The surface this binder covers runs from the target's N-terminal loop along a beta strand and onto the face of a neighboring helix. The target is a ribosomal protein S18 acetylase RimI-like enzyme from Chitinophagaceae, and the binder is a 76-residue minibinder. Every structure and binding effect described here is computed, and none is measured.

Target sequence: MQPYPLVIRTAGVDDILLLCSIARQTFLDAFDKLNDPEDNHSFINEHFTTDKIRESLLTPGVIYLLAFVKQQPVGYAKLSNHEIPSAFKKATPIKMEKLYFLKSFTGKGLGEKLFRYCTQWASLHGYSHIWLFVWDRNLPALRFYDRLGFTPFGQDVQIVGSDVQIAIMMQKKI

Starting binder: MKKPPEELKSMKVEKFNEEDIQVTLISKSGIEVTVIMTKEYMKEMLKDPNFLDMFGNFESDITEPLKEKVREVLKQ

Predicted starting complex, target first:
């Protein structure tokens, strides 16, 4: 049996409720066993509201992409061009801020497909590079982006409680 | 109430990887939809008289020429 097609389109203002719903659920799916459930719900109620999604969607340089299988939303991506690390001298980079799928749709190669679409989209829209953060202890993600041709170019250091968290900055010329 | 179909302006068919193709439809109103599927899935859908339904609510009076163009890409 052939896998069902992956349908991808840009989200617009008519998609705000859908984006809010998919962003909340994918966050819960991704962090359910990593955080206290009450902390997860507090986070989504603060950050994934319709007002916050609307504000983000209407911000120039921000794009949301919705992914569907059998007409059901299964994931999304968020790109933005506002943050330009100093390493990008005379370049036009775009940041991959989010790339998530519902739990039942992970591990099926859909993330790589949506990601490859995002790089094509960015290249066609005149961006020279795509970049992102990867937690330094997330070895599977680091191997994933390395396989896709990303290379490290810096890091960001955050202290969360007593923990020092390092986010590796990775880039790909496109 | 059922929305009227989007009139197709253009269709682009490209290889995505060894097993998949990427099809992008743009409507006359500017709606853009991209679908990634296996070559085998597309071969079966080319047999369907409602070929455009897989891309959503689109219509075109040139569906058969579009199917032929897709067949040419699938041979590559």
């Amino acid at each position: 049996m052939q896998p069902y097609p992956l349908v991808i389109r840009t989200a617009g203002v008519d998609d705000i409720l859908l984006l809010c719903s998919i962003a909340r659920q994918t966050f819960l799916d991704a962090f359910d066993k990593l955080n206290d459930p009450e902390d997860n719900h507090s986070f989504i109620n603060e950050h994934f509201t319709t007002d916050k999604i609307r504000e983000s969607l209407l911000t120039p340089g921000v794009i949301y992409l919705l992914a569907f299988v059998k007409q059901q939303p299964v994931g999304y991506a968020k790109l933005s061009n506002h943050e330009i690390p100093s390493a990008f001298k005379k370049a036009t980079p775009i940041k991959m801020e989010k790339l998530y799928f519902l739990k039942s749709f992970t591990g099926k190669g859909l993330g790589e497909k949506l990601f490859r679409y995002c790089t094509q989209w960015a290249s066609l829209h005149g961006y020279s590079h795509i970049w992102l953060f990867v937690w330094d202890r997330n070895l599977p993600a680091l191997r994933f982006y390395d396989r896709l041709g990303f290379t490290p170019f810096g890091q960001d250091v955050q202290i969360v409680g007593s923990d020092v968290q390092i986010a590796i900055m990775m880039q790909k010329k496109i | 109430m059922k929305k009227p179909p989007e009139e197709l302006k253009s269709m682009k068919v490209e290889k995505f990887n060894e097993e998949d193709i990427q099809v992008t439809l743009i409507s006359k109103s500017g709606i853009e939809v991209t679908v990634i599927m296996t070559k085998e899935y597309m071969k079966e859908m080319l047999k369907d008289p409602n070929f455009l339904d897989m891309f959503g609510n689109f219509e075109s009076d040139i569906t058969e020429p579009l199917k032929e163009k897709v067949r040419e890409v699938l041979k590559q």

Each design makes substitutions in the current lead, the best binder so far, and is compared with it.

## Design 1: Tyr41Glu

Q: Where does Tyr41Glu land relative to the starting binder?

A: On par in predicted binding, so the lead is unchanged. Tyr41, in the binder's first helix, rests against target Gln2 and Pro5, while glutamate only grazes that loop. Binder Thr38 and Glu40 lose their loop contacts too. New hydrogen bonds may compensate: binder Glu32 pairs with the backbone of target Thr10, and binder Glu32 and Thr34 both reach target Tyr117.

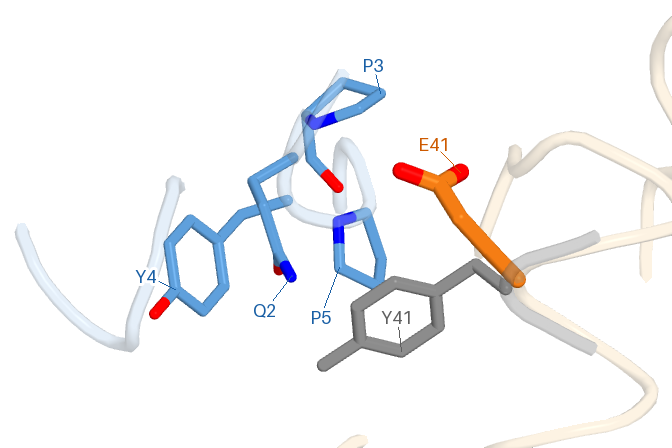
Tyr41Glu beside target Gln2, Pro3, Tyr4 and Pro5, with the old side chain gray, the new one orange and target residues blue. Each close-up shows one of several predicted models, with close polar atoms joined by dashes; the text counts only contacts that most of the models share.

## Design 2: Asp20Gln

Q: Does Asp20Gln compromise binding?

A: Yes, the predicted loss is large. Asp20, on the binder's second strand, forms a salt bridge with target Lys113. With neutral glutamine, the binder cannot be placed reliably on the target, which suggests that the charge pair is an anchor.

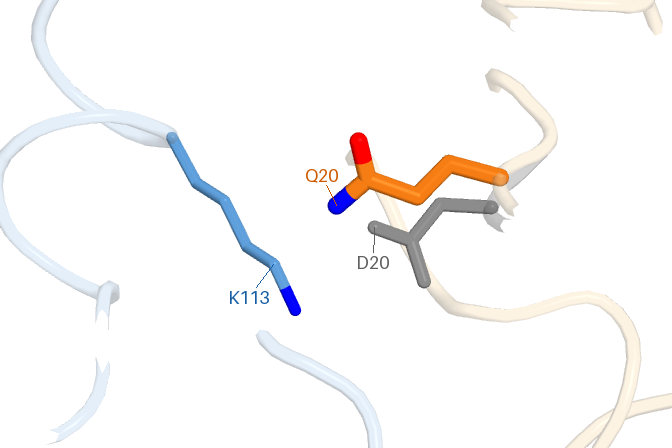
Asp20Gln laid onto the earlier design's pose, beside target Lys113.

## Design 3: Tyr41Arg

Q: Is Tyr41Arg a good or bad idea for binding?

A: Bad, as predicted affinity falls sharply. Tyrosine lies against target Gln2 and Pro5, whereas the arginine design has no dependable bound model. Since glutamate is tolerated here, the positive charge or longer side chain is a likelier cause than the missing ring.

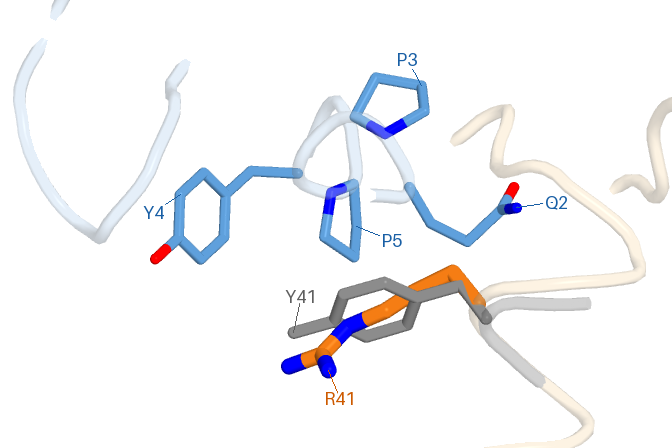
Tyr41Arg laid onto the earlier design's pose, beside target Gln2 through Pro5.

## Design 4: Gln22Glu

Q: Judge Gln22Glu: does binding drop?

A: No, it is predicted to hold steady, and the lead keeps Gln22. This second-strand glutamine hydrogen-bonds to target Gln120, while glutamate only brushes target Tyr117 and Gln120. That bond appears dispensable.

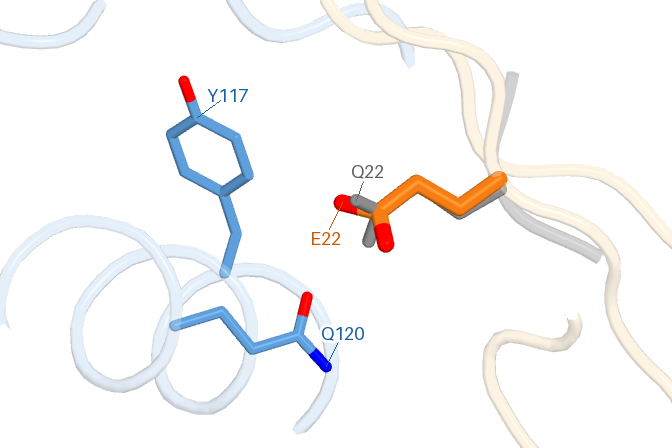
Gln22Glu near target Tyr117 and Gln120.

## Design 5: Asp20Glu

Q: True or false: Asp20Glu and the current lead bind about equally?

A: False. The variant is predicted to bind better and becomes the lead. Both acids form the salt bridge with target Lys113. Glutamate's extra methylene may ease the reach, though the contacts themselves show no difference.

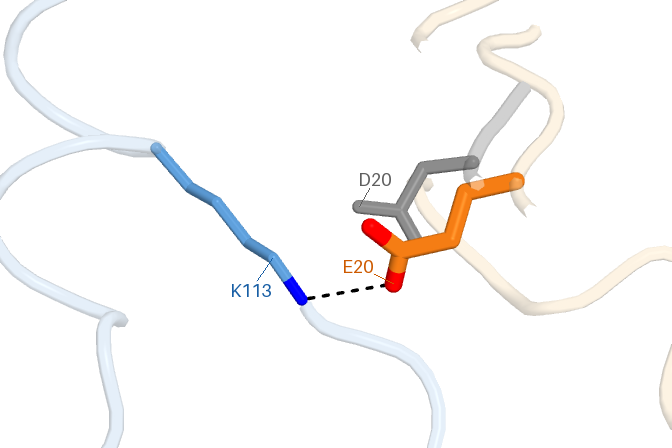
Asp20Glu beside target Lys113.

## Design 6: Glu20His

Q: Where does Glu20His land relative to the current lead?

A: Below it in predicted binding, so Glu20 stays. Histidine still touches target Lys113, but the salt bridge is gone. A mostly neutral ring is probably a poorer partner for lysine than a carboxylate is.

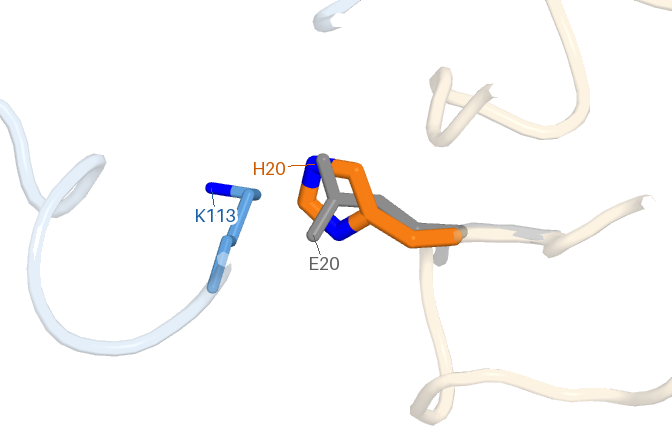
Glu20His beside target Lys113.

## Design 7: Glu14Lys

Q: Does Glu14Lys compromise binding?

A: No, it is a predicted improvement and is carried forward. Either side chain at this first-strand position only skims target Gln120, so local contacts do not explain the gain. Elsewhere, binder Glu32 and Thr34 pick up hydrogen bonds to target Tyr117, while binder Ile36 loses its packing against target Lys113. The benefit may be indirect.

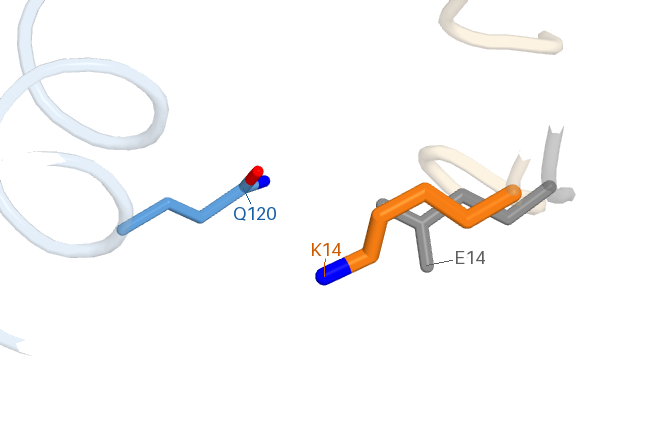
Glu14Lys near target Gln120.

## Design 8: Glu20Asp and Met45Gln

Q: Glu20Asp together with Met45Gln: good idea or bad?

A: Good. Predicted affinity rises, and both substitutions enter the lead. The restored Asp20 keeps the salt bridge to target Lys113, and position 45, in the binder's first helix, has no lasting target contact before or after. The backbone of binder Glu32 gains a hydrogen bond to target Thr10. Aspartate trailed glutamate earlier, which makes Gln45 a tempting explanation, but neither change is tested alone in this background.

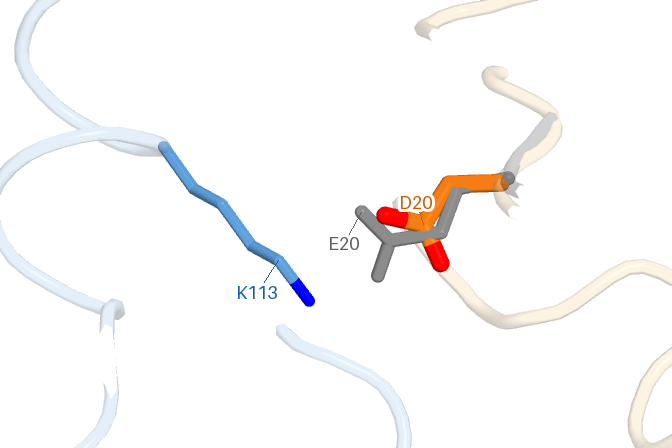
Glu20Asp beside target Lys113.

## Design 9: Glu32Arg

Q: Does binding drop with Glu32Arg?

A: Yes, predicted binding drops. Glu32, on the binder's third strand, pairs backbone to backbone with target Thr10 and makes a second hydrogen bond to it from its own backbone. Arginine keeps only the pairing, so the longer, positive side chain may shift how the strand sits.

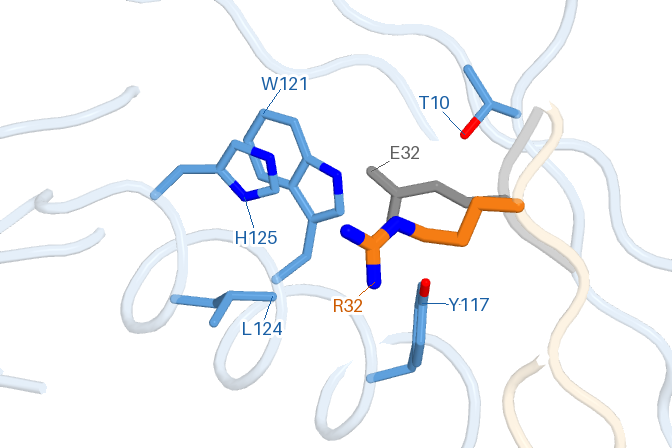
Glu32Arg with target Thr10, Tyr117, Trp121, Leu124 and His125.

## Design 10: Ile36Gly and Glu40Arg

Q: True or false: Ile36Gly plus Glu40Arg binds about as well as the current lead?

A: False, it is predicted to bind far worse. In the lead, third-strand Ile36 pairs with the backbone of target Leu6, and first-helix Glu40 leans on target Gln2. The variant yields no trustworthy bound arrangement. Glycine could loosen the strand and arginine could disturb the loop contact, but their effects cannot be separated.

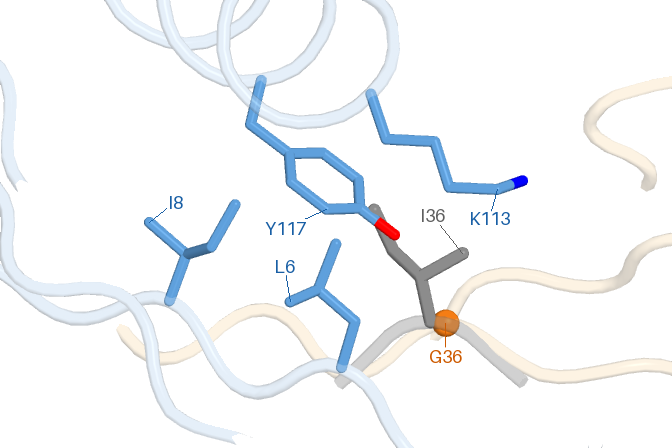
Ile36Gly with target Leu6, Ile8, Lys113 and Tyr117.

## Design 11: Glu32Gln

Q: Where does Glu32Gln land against the current lead?

A: Below it, by prediction. Glutamine hydrogen-bonds to target Tyr117 but gives up both bonds to target Thr10, and binder Val33 no longer packs against target Arg9. The two side chains have nearly the same shape, so the negative charge may help seat this end of the strand.

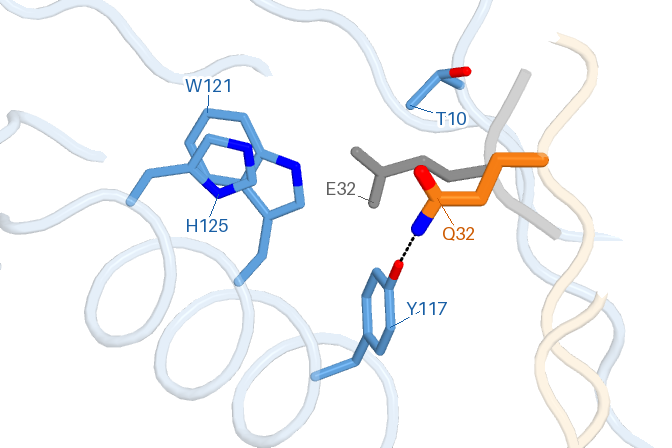
Glu32Gln with target Thr10, Tyr117, Trp121 and His125.

## Design 12: Glu32Lys

Q: Does Glu32Lys compromise binding?

A: Yes, severely, according to the prediction. Both bonds to target Thr10 disappear, leaving lysine in glancing contact with target Ile8, Arg9 and Tyr117. Charge reversal is unlikely to be the whole story, because arginine preserves the backbone pairing and costs less.

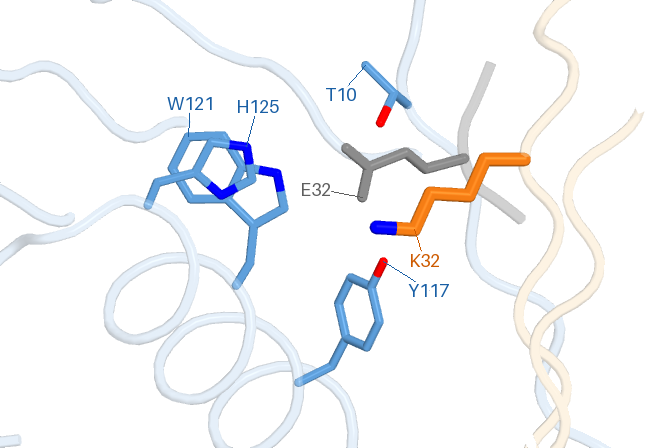
Glu32Lys with target Thr10, Tyr117, Trp121 and His125.

## Design 13: Ile36Lys

Q: How about Ile36Lys: good or bad for binding?

A: Bad, with a steep predicted drop. Isoleucine pairs with the backbone of target Leu6, while the lysine design finds no convincing placement. Branched, nonpolar isoleucine favors strands. Lysine may support the strand less well and bring an unwelcome positive charge near target Lys113.

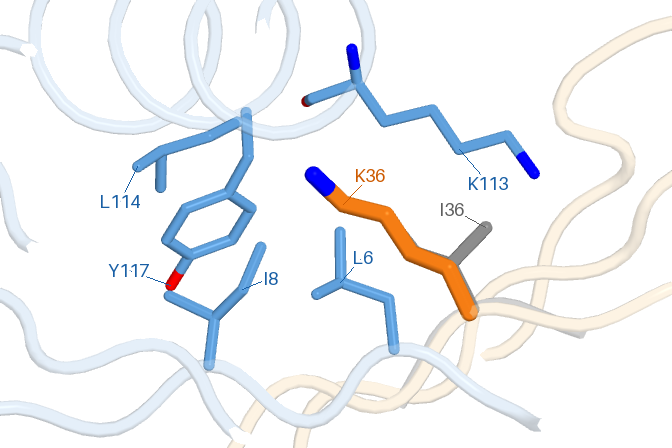
Ile36Lys laid onto the earlier design's pose, with target Leu6, Ile8, Lys113, Leu114 and Tyr117.

## Design 14: Gly30Ser and Glu32Val

Q: Judge Gly30Ser with Glu32Val: does binding drop?

A: Yes, it is expected to weaken. On the binder's third strand, Gly30 lightly touches target Thr10, and serine makes no consistent contact. Binder Val32 keeps the backbone pairing with that threonine but loses the second bond. This resembles the arginine result, although the serine may share the blame.

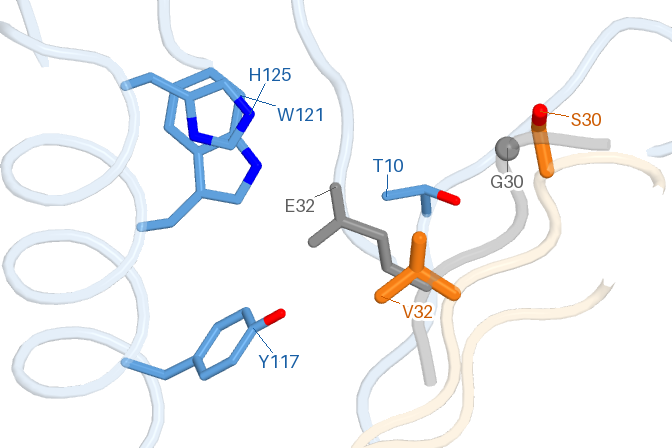
Gly30Ser and Glu32Val with target Thr10, Tyr117, Trp121 and His125.

## Design 15: Ile31Leu and Tyr41Gln

Q: True or false: Ile31Leu plus Tyr41Gln binds about as well as the current lead?

A: True, as modelled, and the lead stands. Third-strand position 31 stays at the fringe, skimming target Thr10 and now Arg9. Binder Gln41 trades tyrosine's packing against target Gln2 and Tyr4 for a hydrogen bond to the backbone of target Pro3, and still meets target Pro5. Binder Glu40 loses its contact with target Gln2. The new bond may offset the lost packing.

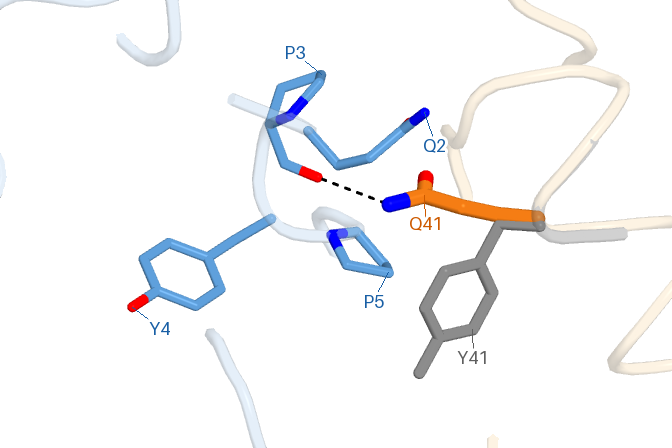
Tyr41Gln beside target Gln2 through Pro5.

## Design 16: Asp20Leu

Q: Where does Asp20Leu land relative to the current lead?

A: Far below it in predicted binding. Leucine rests against target Lys113 but cannot form aspartate's salt bridge. Together with the glutamine and histidine results, this points to negative charge as the feature that matters here.

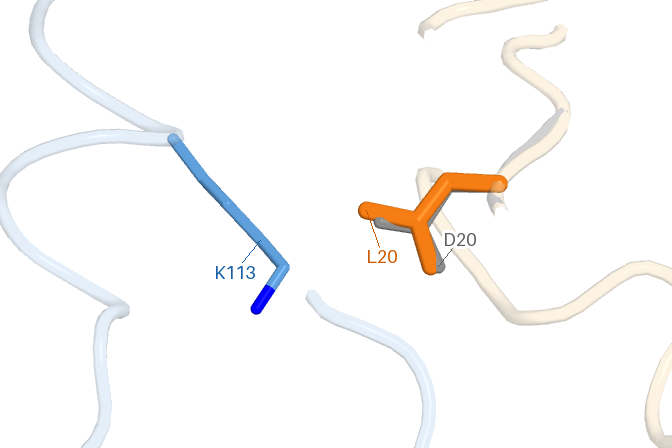
Asp20Leu beside target Lys113.

## Design 17: Gln22Trp

Q: Does Gln22Trp compromise binding?

A: Yes, computed binding weakens. Tryptophan replaces the hydrogen bond to target Gln120 with packing across target Arg116, Tyr117 and Gln120, and binder Ile36 gains contact with target Leu6 and Lys113. However, binder Phe16 comes off target Lys113, and binder Thr34 loses its bond to target Tyr117. Since glutamate sheds the Gln120 bond harmlessly, the bulky ring probably does its damage by unsettling nearby contacts.

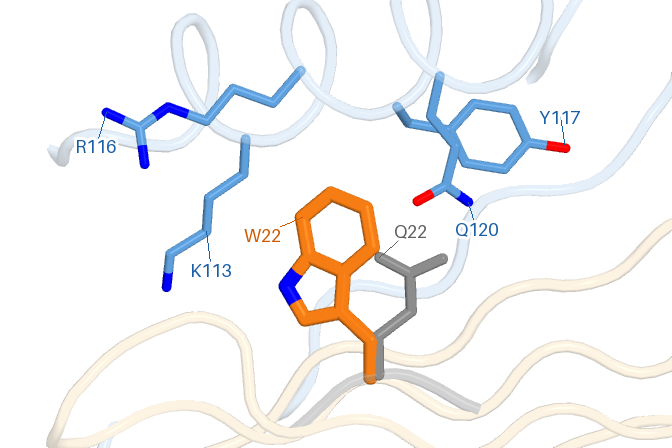
Gln22Trp with target Lys113, Arg116, Tyr117 and Gln120.

## The final design

Design 8 is the best overall and is predicted to bind far better than the start. Its net substitutions are Glu14Lys and Met45Gln, with position 20 back at aspartate. In its confidently modelled interface, binder Lys14 hydrogen-bonds to target Gln120, and binder Lys3 forms a salt bridge with target Asp14.

Final sequence: MKKPPEELKSMKVKKFNEEDIQVTLISKSGIEVTVIMTKEYMKEQLKDPNFLDMFGNFESDITEPLKEKVREVLKQ

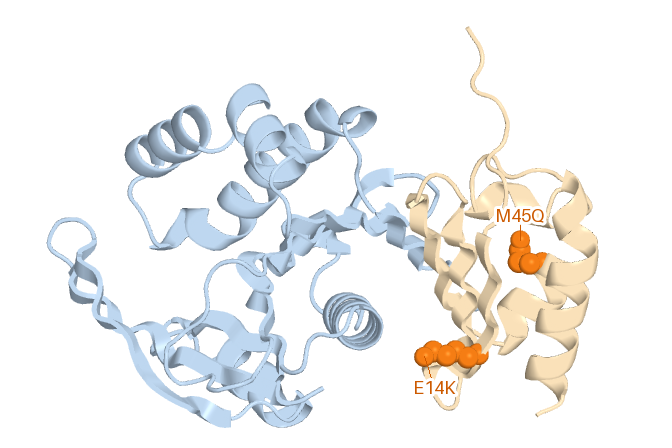
The final complex, with the target pale blue, the binder pale orange and the side chains that differ from the start as orange spheres.

## What this target wants

The predictions favor a binder strand that pairs with the target's own, joining binder positions 32, 34 and 36 to the backbones of target Thr10, Ile8 and Leu6. Glutamate beats every alternative tried at 32, threonine at 34 also engages target Tyr117, and nonpolar isoleucine suits 36. Facing target Lys113, binder position 20 does best with an acid, either aspartate or glutamate.

Elsewhere on the binder, the predictions prefer lysine to glutamate at 14, and the best design has glutamine at 45, though its own contribution is untested. Position 22 accepts glutamine or glutamate. Position 41 accepts tyrosine, glutamate or, alongside Ile31Leu, glutamine.

The predictions argue against removing the acid at 20 or 32, and against lysine at 36, arginine at 41 or bulky tryptophan at 22.